User: What chemical problem does the outer face of a porin's sheet pose for a binder?

Reply: On this porin family protein from Arcobacter, the strands present mostly nonpolar and aromatic side chains, interspersed with glycines. Such a surface offers few charges to pair with, so a binder must largely match its shape. Nothing here is measured: all structures and effects come from a prediction model.

User: These are the sequences, for the porin and a three-helix minibinder.

Target: MKKLALVAFSVSTLLLSNVSAKETLTDIHLVGISSTAANIDSKEIGIGYGVSLYLDNSIFWGVSFDFSGGKLDNSEIKIDNKSTNKNDNIYTAGADFKLGYALFDNKLALYGIGSGIYQSIGGIDGAGLGYGAGVDYRITNNIALNLEYKTYSMTSNYGDYDYDRVSSGIKYNFK

Starting binder: DHEVQEKLAKVRGKAVKTKNTKLFVKFVFIFMFYLMFAAQGGSEEGYKFIMDQLNDLEKKLDASLEEQARNN

This is the structural model for those sequences.
Amino acid sequence: MKKLALVAFSVSTLLLSNVSAKETLTDIHLVGISSTAANIDSKEIGIGYGVSLYLDNSIFWGVSFDFSGGKLDNSEIKIDNKSTNKNDNIYTAGADFKLGYALFDNKLALYGIGSGIYQSIGGIDGAGLGYGAGVDYRITNNIALNLEYKTYSMTSNYGDYDYDRVSSGIKYNFK
Amino acid sequence: DHEVQEKLAKVRGKAVKTKNTKLFVKFVFIFMFYLMFAAQGGSEEGYKFIMDQLNDLEKKLDASLEEQARNN
Repeated sequence: MKKLALVAFSVSTLLLSNVSAKETLTDIHLVGISSTAANIDSKEIGIGYGVSLYLDNSIFWGVSFDFSGGKLDNSEIKIDNKSTNKNDNIYTAGADFKLGYALFDNKLALYGIGSGIYQSIGGIDGAGLGYGAGVDYRITNNIALNLEYKTYSMTSNYGDYDYDRVSSGIKYNFK
Repeated sequence: DHEVQEKLAKVRGKAVKTKNTKLFVKFVFIFMFYLMFAAQGGSEEGYKFIMDQLNDLEKKLDASLEEQARNN
């Protein structure tokens, strides 16, 4: 009953206590995505909202929520070798935890990602967990270029499938 | 028939796995929201709401795991 709340409190206490953030950034980001879902290539556009805390010791962590939508390149999706789809749309909603290292006064950030997503592929609902890596490069005080790779192990009522994505785009950082 | 019963058990197993994964992804979303909320200052009312959501989720997960144990 209280174990999930205790875990959340303990982890947040460790992340937020005893370390002064050198810089805290809130962002909105827009990304283009090239992905593969159930062995079918897709293209998506995504938008997200995130917060990153850059600590005095060059470590940073962050969280983000992302939503994307797009089209599968093929109208037939096979899960467990069965054609199961009703359409060619793909939609993804995700929550990410990021942990990494910042260089050059936070101009360059390299990070690992832990992530959970809900997804609809061809009208078939799935959920999964994944991991990845990314890089941010600040080109101005408020604008950064972003590149990420994430891979997910997905499950649906029709069976398991893989989802991988490469994304690139622009972050607008404020505060 | 044995073949039909075997296919039905496989479908039930996939549905339970999917339900459990969706619940855990929901935990991930609530936890990331908690971290984002805390990083931006938070409020006592907001923390209470989030803790209520985590407690409700744990109850649902416990019920789902009990169901899974009965089906195994």

What does V25L do in the binder's second helix?

Reply: The predicted effect is negative. Val25 sits against target Gly116, Ile117 and Tyr118, whereas leucine leaves Ile117 and reaches Ala127 and Leu129. Glycine leaves the sheet's backbone exposed, and compact valine probably fits that shallow spot better.

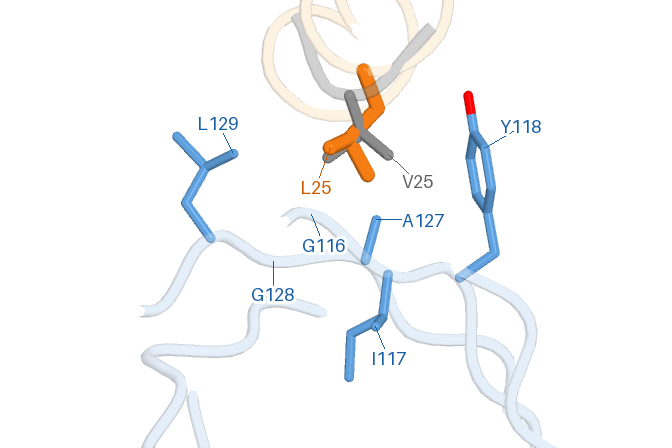
V25L near target Gly116, Ile117 and Tyr118, with the old side chain gray, the new one orange and target residues blue. Throughout, dashed lines are the polar contacts of just the one model drawn; the text counts only contacts that most of the models share.

User: What about L35F, further along that helix?

Reply: It has a strongly negative predicted effect. Leu35 nestles among target Ser12, Leu15, Trp61, Val63 and Phe97. With phenylalanine the model finds no reliable binding arrangement, which suggests that a rigid ring is too bulky here.

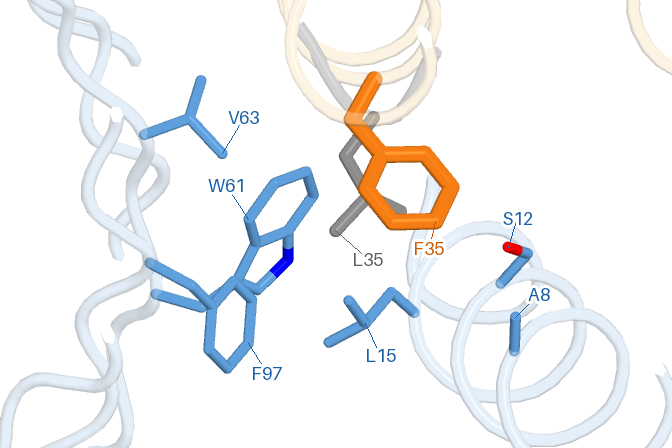
L35F among target Leu15, Trp61, Val63 and Phe97.

User: And K26E/F29Y?

Reply: The predicted effect is neutral, so the start remains the working design. Binder residue 26 keeps its hydrogen bond to target Tyr118, made through backbone that any side chain retains. Tyr29 gives up the contact Phe29 has with target Phe65 but hydrogen-bonds to the backbone of Ala93 and Gly94. The binder also shifts and loses salt bridges, so gains and losses may cancel.

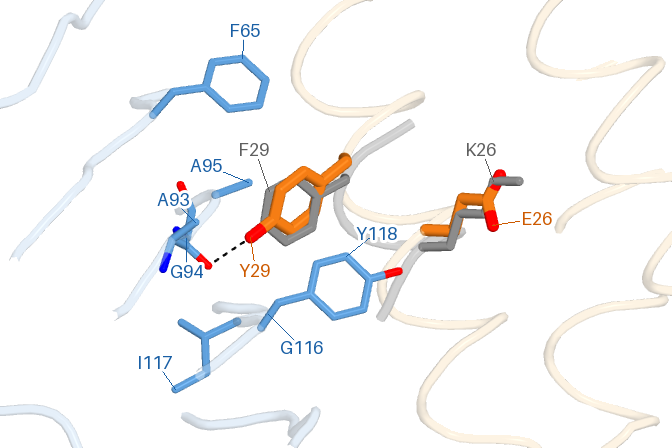
K26E/F29Y beside target Phe65, Ala93, Gly94 and Tyr118.

User: How does F24V/F29R fare?

Reply: The effect is predicted to be strongly negative, with no dependable placement of the binder. Phe24 ordinarily touches target Leu129, and Phe29 covers the patch around Phe65 and Ala95. Burying arginine's charge there is plausibly costly, though the swaps cannot be separated.

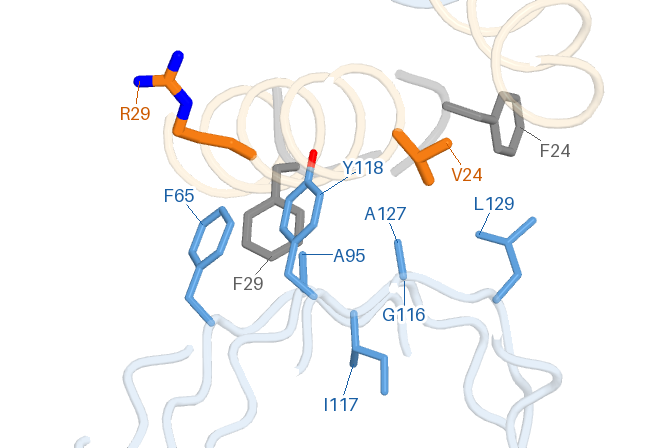
F24V/F29R overlaid on the working design's pose, near target Phe65, Ala95 and Leu129.

User: What happens with K14H, in the first helix?

Reply: Its predicted effect is neutral. Lys14 forms a salt bridge with target Asp80, while histidine lies along Asn157, Tyr158 and Gly159. The salt bridge seems replaceable, and the working design stays unchanged.

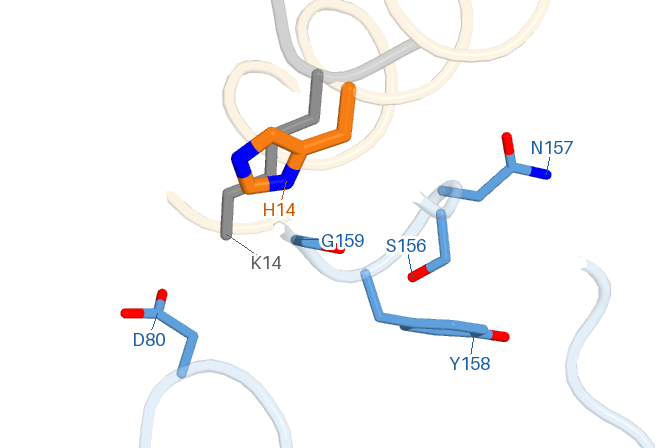
K14H near target Asp80, Asn157, Tyr158 and Gly159.

User: And L35M/L57K?

Reply: Together they have a negative predicted effect. Met35 keeps target Ser12 and Trp61 but loses Leu15, Val63 and Phe97, perhaps because an unbranched chain fills the space less well. In the third helix, Lys57 drops the contact leucine makes with target Leu4. Either loss could be responsible.

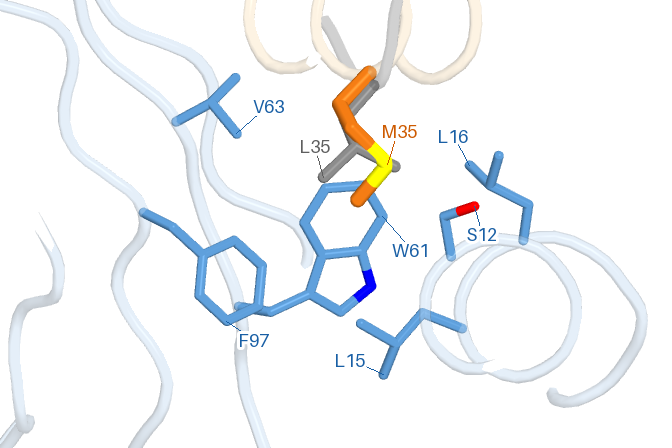
L35M near target Ser12, Trp61, Val63 and Phe97.

User: What about F27V/F31L?

Reply: The predicted effect is positive, and this variant becomes the working design. Both rings originally meet the target's N-terminal stretch, Phe27 at Leu4 and Phe31 at Ala8 and Val11. Val27 has no lasting contact, and Leu31 meets target Phe9 instead. The binder shifts, gaining contacts with target Lys2 and Leu6 while losing salt bridges to Asp80 and Asp160. The pair may let that stretch settle differently, but neither swap can take sole credit.

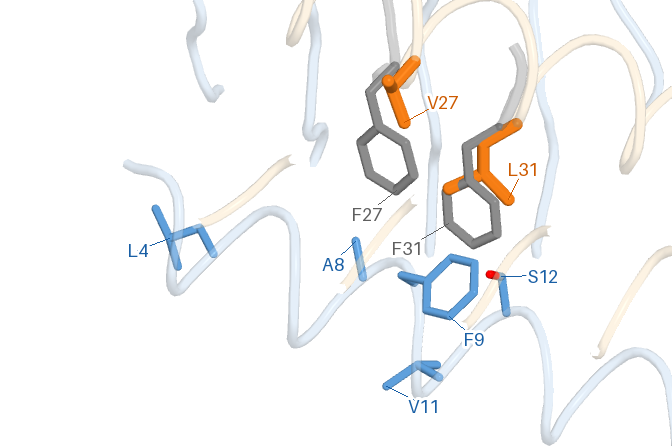
F27V/F31L beside target Leu4, Ala8, Phe9 and Val11.

User: What does Y34F do?

Reply: The model predicts a large negative effect. Tyr34 rests against target Leu16, and phenylalanine loses that contact. The binder moves, recovering the earlier salt bridges but leaving target Lys2 and Leu6. Only a hydroxyl is removed, and no recognized hydrogen bond to the target explains its importance.

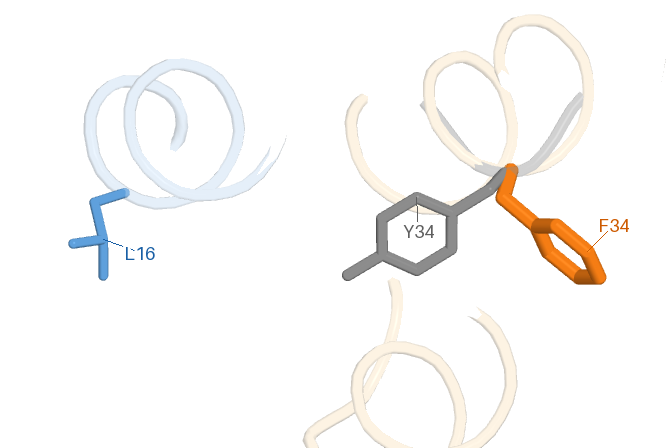
Y34F beside target Leu16.

User: And L8F, in the first helix?

Reply: Negative is the prediction for this one. Leu8 touches target Phe9, but phenylalanine holds no steady contact. Two aromatic rings need suitable geometry to pair, which this position may not offer.

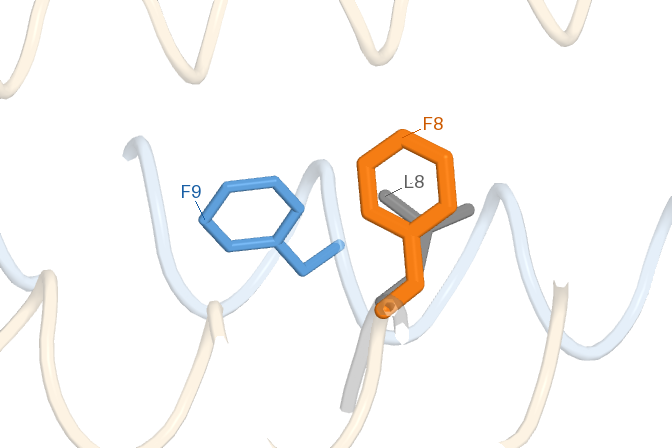
L8F beside target Phe9.

User: How about V16Y/A38M?

Reply: Their predicted effect is negative. Binder residue 16 has no persistent target contact before or after, and residue 38 only grazes target Leu16 either way. The added bulk thus gains no grip, and the binder shifts much as it does with Y34F, for reasons these contacts leave unclear.

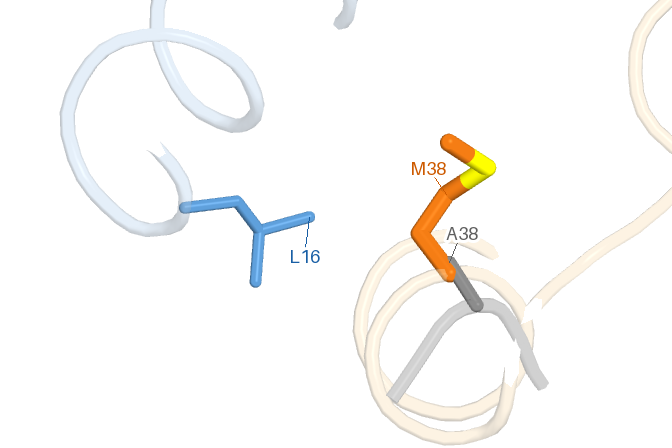
A38M beside target Leu16.

User: What comes of K22E/L35V?

Reply: A strongly negative effect is predicted, and the complex no longer takes a trustworthy shape. Lys22 lies against target Tyr118 and Ala127, with a backbone hydrogen bond to Tyr118. Glutamate shortens that side chain and reverses its charge, while valine may be too short to reach target Trp61 and Val63 as Leu35 does. Either could matter.

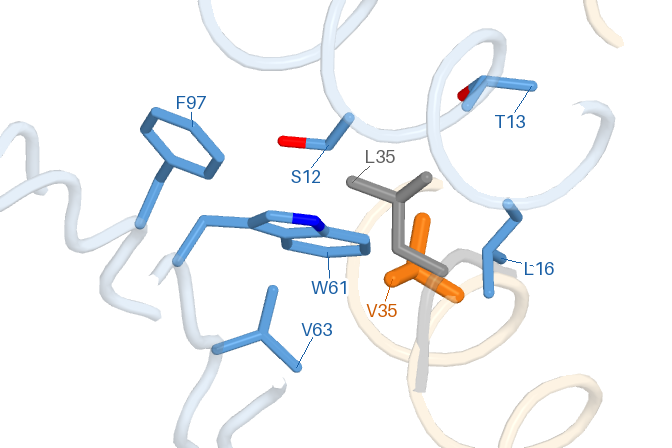
L35V near target Ser12, Leu16, Trp61 and Val63.

User: And V16L/F24Q?

Reply: This pair has a positive predicted effect and joins the working design. Leu16, like the valine, has no stable target contact. Gln24 keeps target Leu129 but releases Lys2 and Ala5, so an aromatic ring is not required here. Leucine favors helices more than valine does and might steady the binder, but the contacts do not explain the gain.

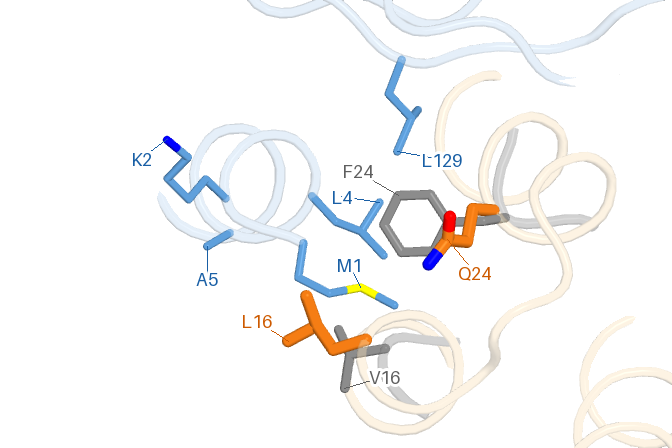
V16L/F24Q near target Lys2, Ala5 and Leu129.

User: What about A15Y/V25W?

Reply: The predicted effect is heavily negative, leaving the binder without a credible position. Ala15 has no regular target contact, but Val25 now fits against target Gly116 to Tyr118 and Ala127 to Leu129. Tryptophan probably overcrowds that spot, consistent with V25L, although Tyr15 may contribute.

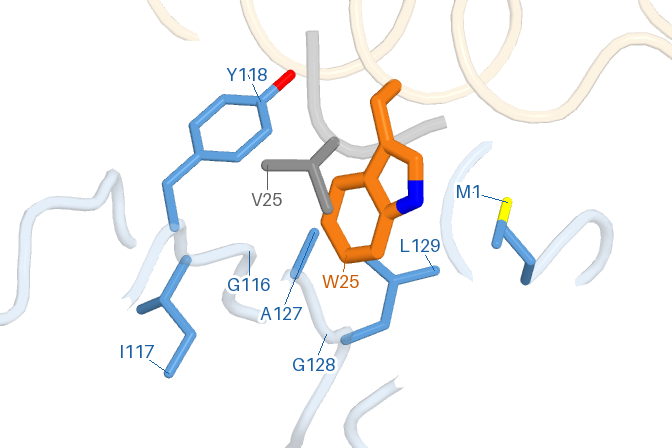
V25W against target Gly116, Tyr118, Ala127 and Leu129.

User: How does V27Y fare?

Reply: Its effect is predicted to be positive, so the working design takes on Tyr27. Neither valine nor tyrosine touches the target consistently, leaving the gain unexplained by contacts. It does suggest that the earlier benefit of F27V/F31L is not simply about having a small residue at 27.

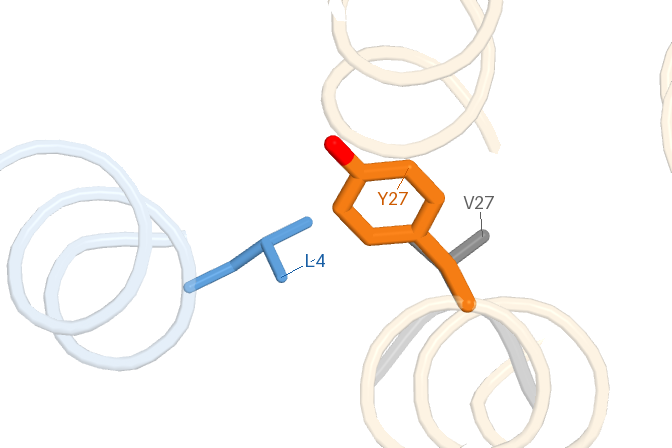
V27Y near target Leu4.

User: And L16E/Q68K?

Reply: Here the predicted effect is negative and large. Glu16 merely brushes target Met1, and binder residue 68 stays clear of the interface in both forms. The new charges might disturb the binder's own helices, but the contacts give no clear cause.

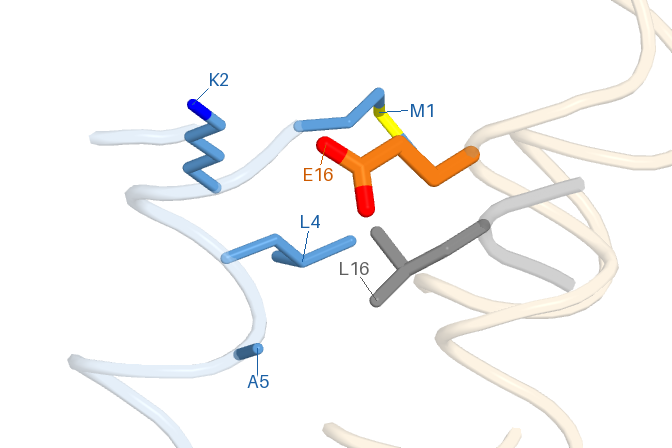
L16E near target Met1, Lys2, Leu4 and Ala5.

User: What does A15V do?

Reply: The predicted effect is neutral, and the working design keeps Ala15. Valine adds only a glancing touch on target Leu6, while binder Met36 loses target Ser64. This peripheral position appears to tolerate a little extra bulk.

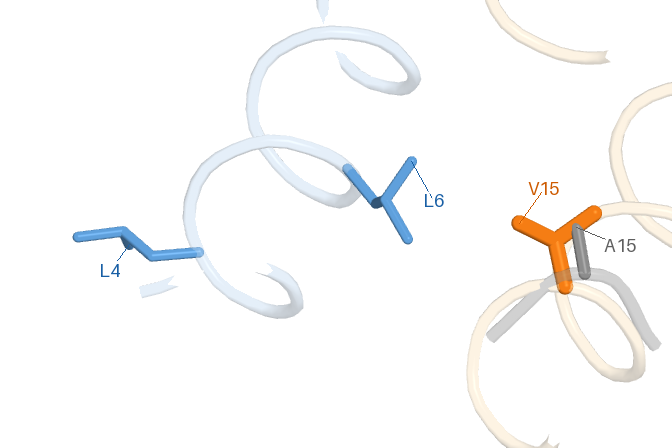
A15V near target Leu4 and Leu6.

User: What about K22I/V28Y?

Reply: The pair's predicted effect is strongly negative, with no convincing docked structure. Branched isoleucine may not lie along target Tyr118 as flexible Lys22 does. Val28 only skims target Ala95, Gly116 and Leu129, yet the gap could be too narrow for tyrosine. Neither explanation is tested alone.

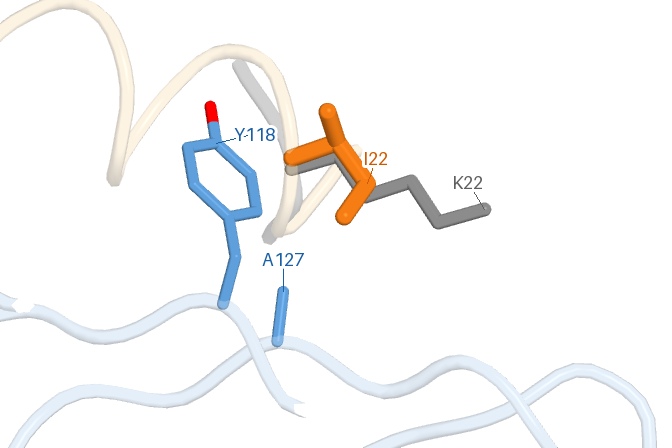
K22I overlaid on the working design's pose, beside target Tyr118 and Ala127.

User: Which design comes out best overall?

Reply: The one carrying V16L/F24Q/F27Y/F31L relative to the start. Its overall predicted effect is strongly positive, and its interface is modelled with confidence.

Final binder: DHEVQEKLAKVRGKALKTKNTKLQVKYVFILMFYLMFAAQGGSEEGYKFIMDQLNDLEKKLDASLEEQARNN

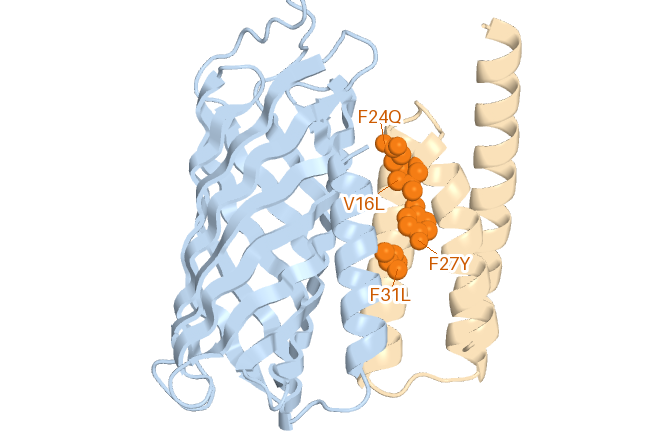
The final complex, with the target pale blue, the binder pale orange and side chains that differ from the start as orange spheres.

User: So what does this target want from a binder?

Reply: The predictions favor one helix laying well-fitted, mostly nonpolar side chains across the strands. They favor compact Val25 over target Gly116 and Gly128, an aromatic residue at 29 by target Ala95 and Tyr118, and Leu35 against target Trp61, Val63 and Phe97. Binder Met32, Phe33 and Met36 cover the area around target Phe65, and Ala39 meets Leu53, though none of these is varied.

Polar contacts flank that core. The backbone of binder Lys22 and Lys26 hydrogen-bonds to target Tyr118, and binder Gln40 bonds to target Thr26 and Tyr49. The starting salt bridges appear dispensable, while binder Leu8, Tyr27 and Tyr34 are favored despite lying outside the final core contacts.

The predictions argue against enlarging Val25, replacing Leu35 or removing the hydroxyl of Tyr34. Less certainly, since the evidence comes from paired swaps, they disfavor replacing Lys22, adding bulk at 28, or placing a charge at 16 or 29.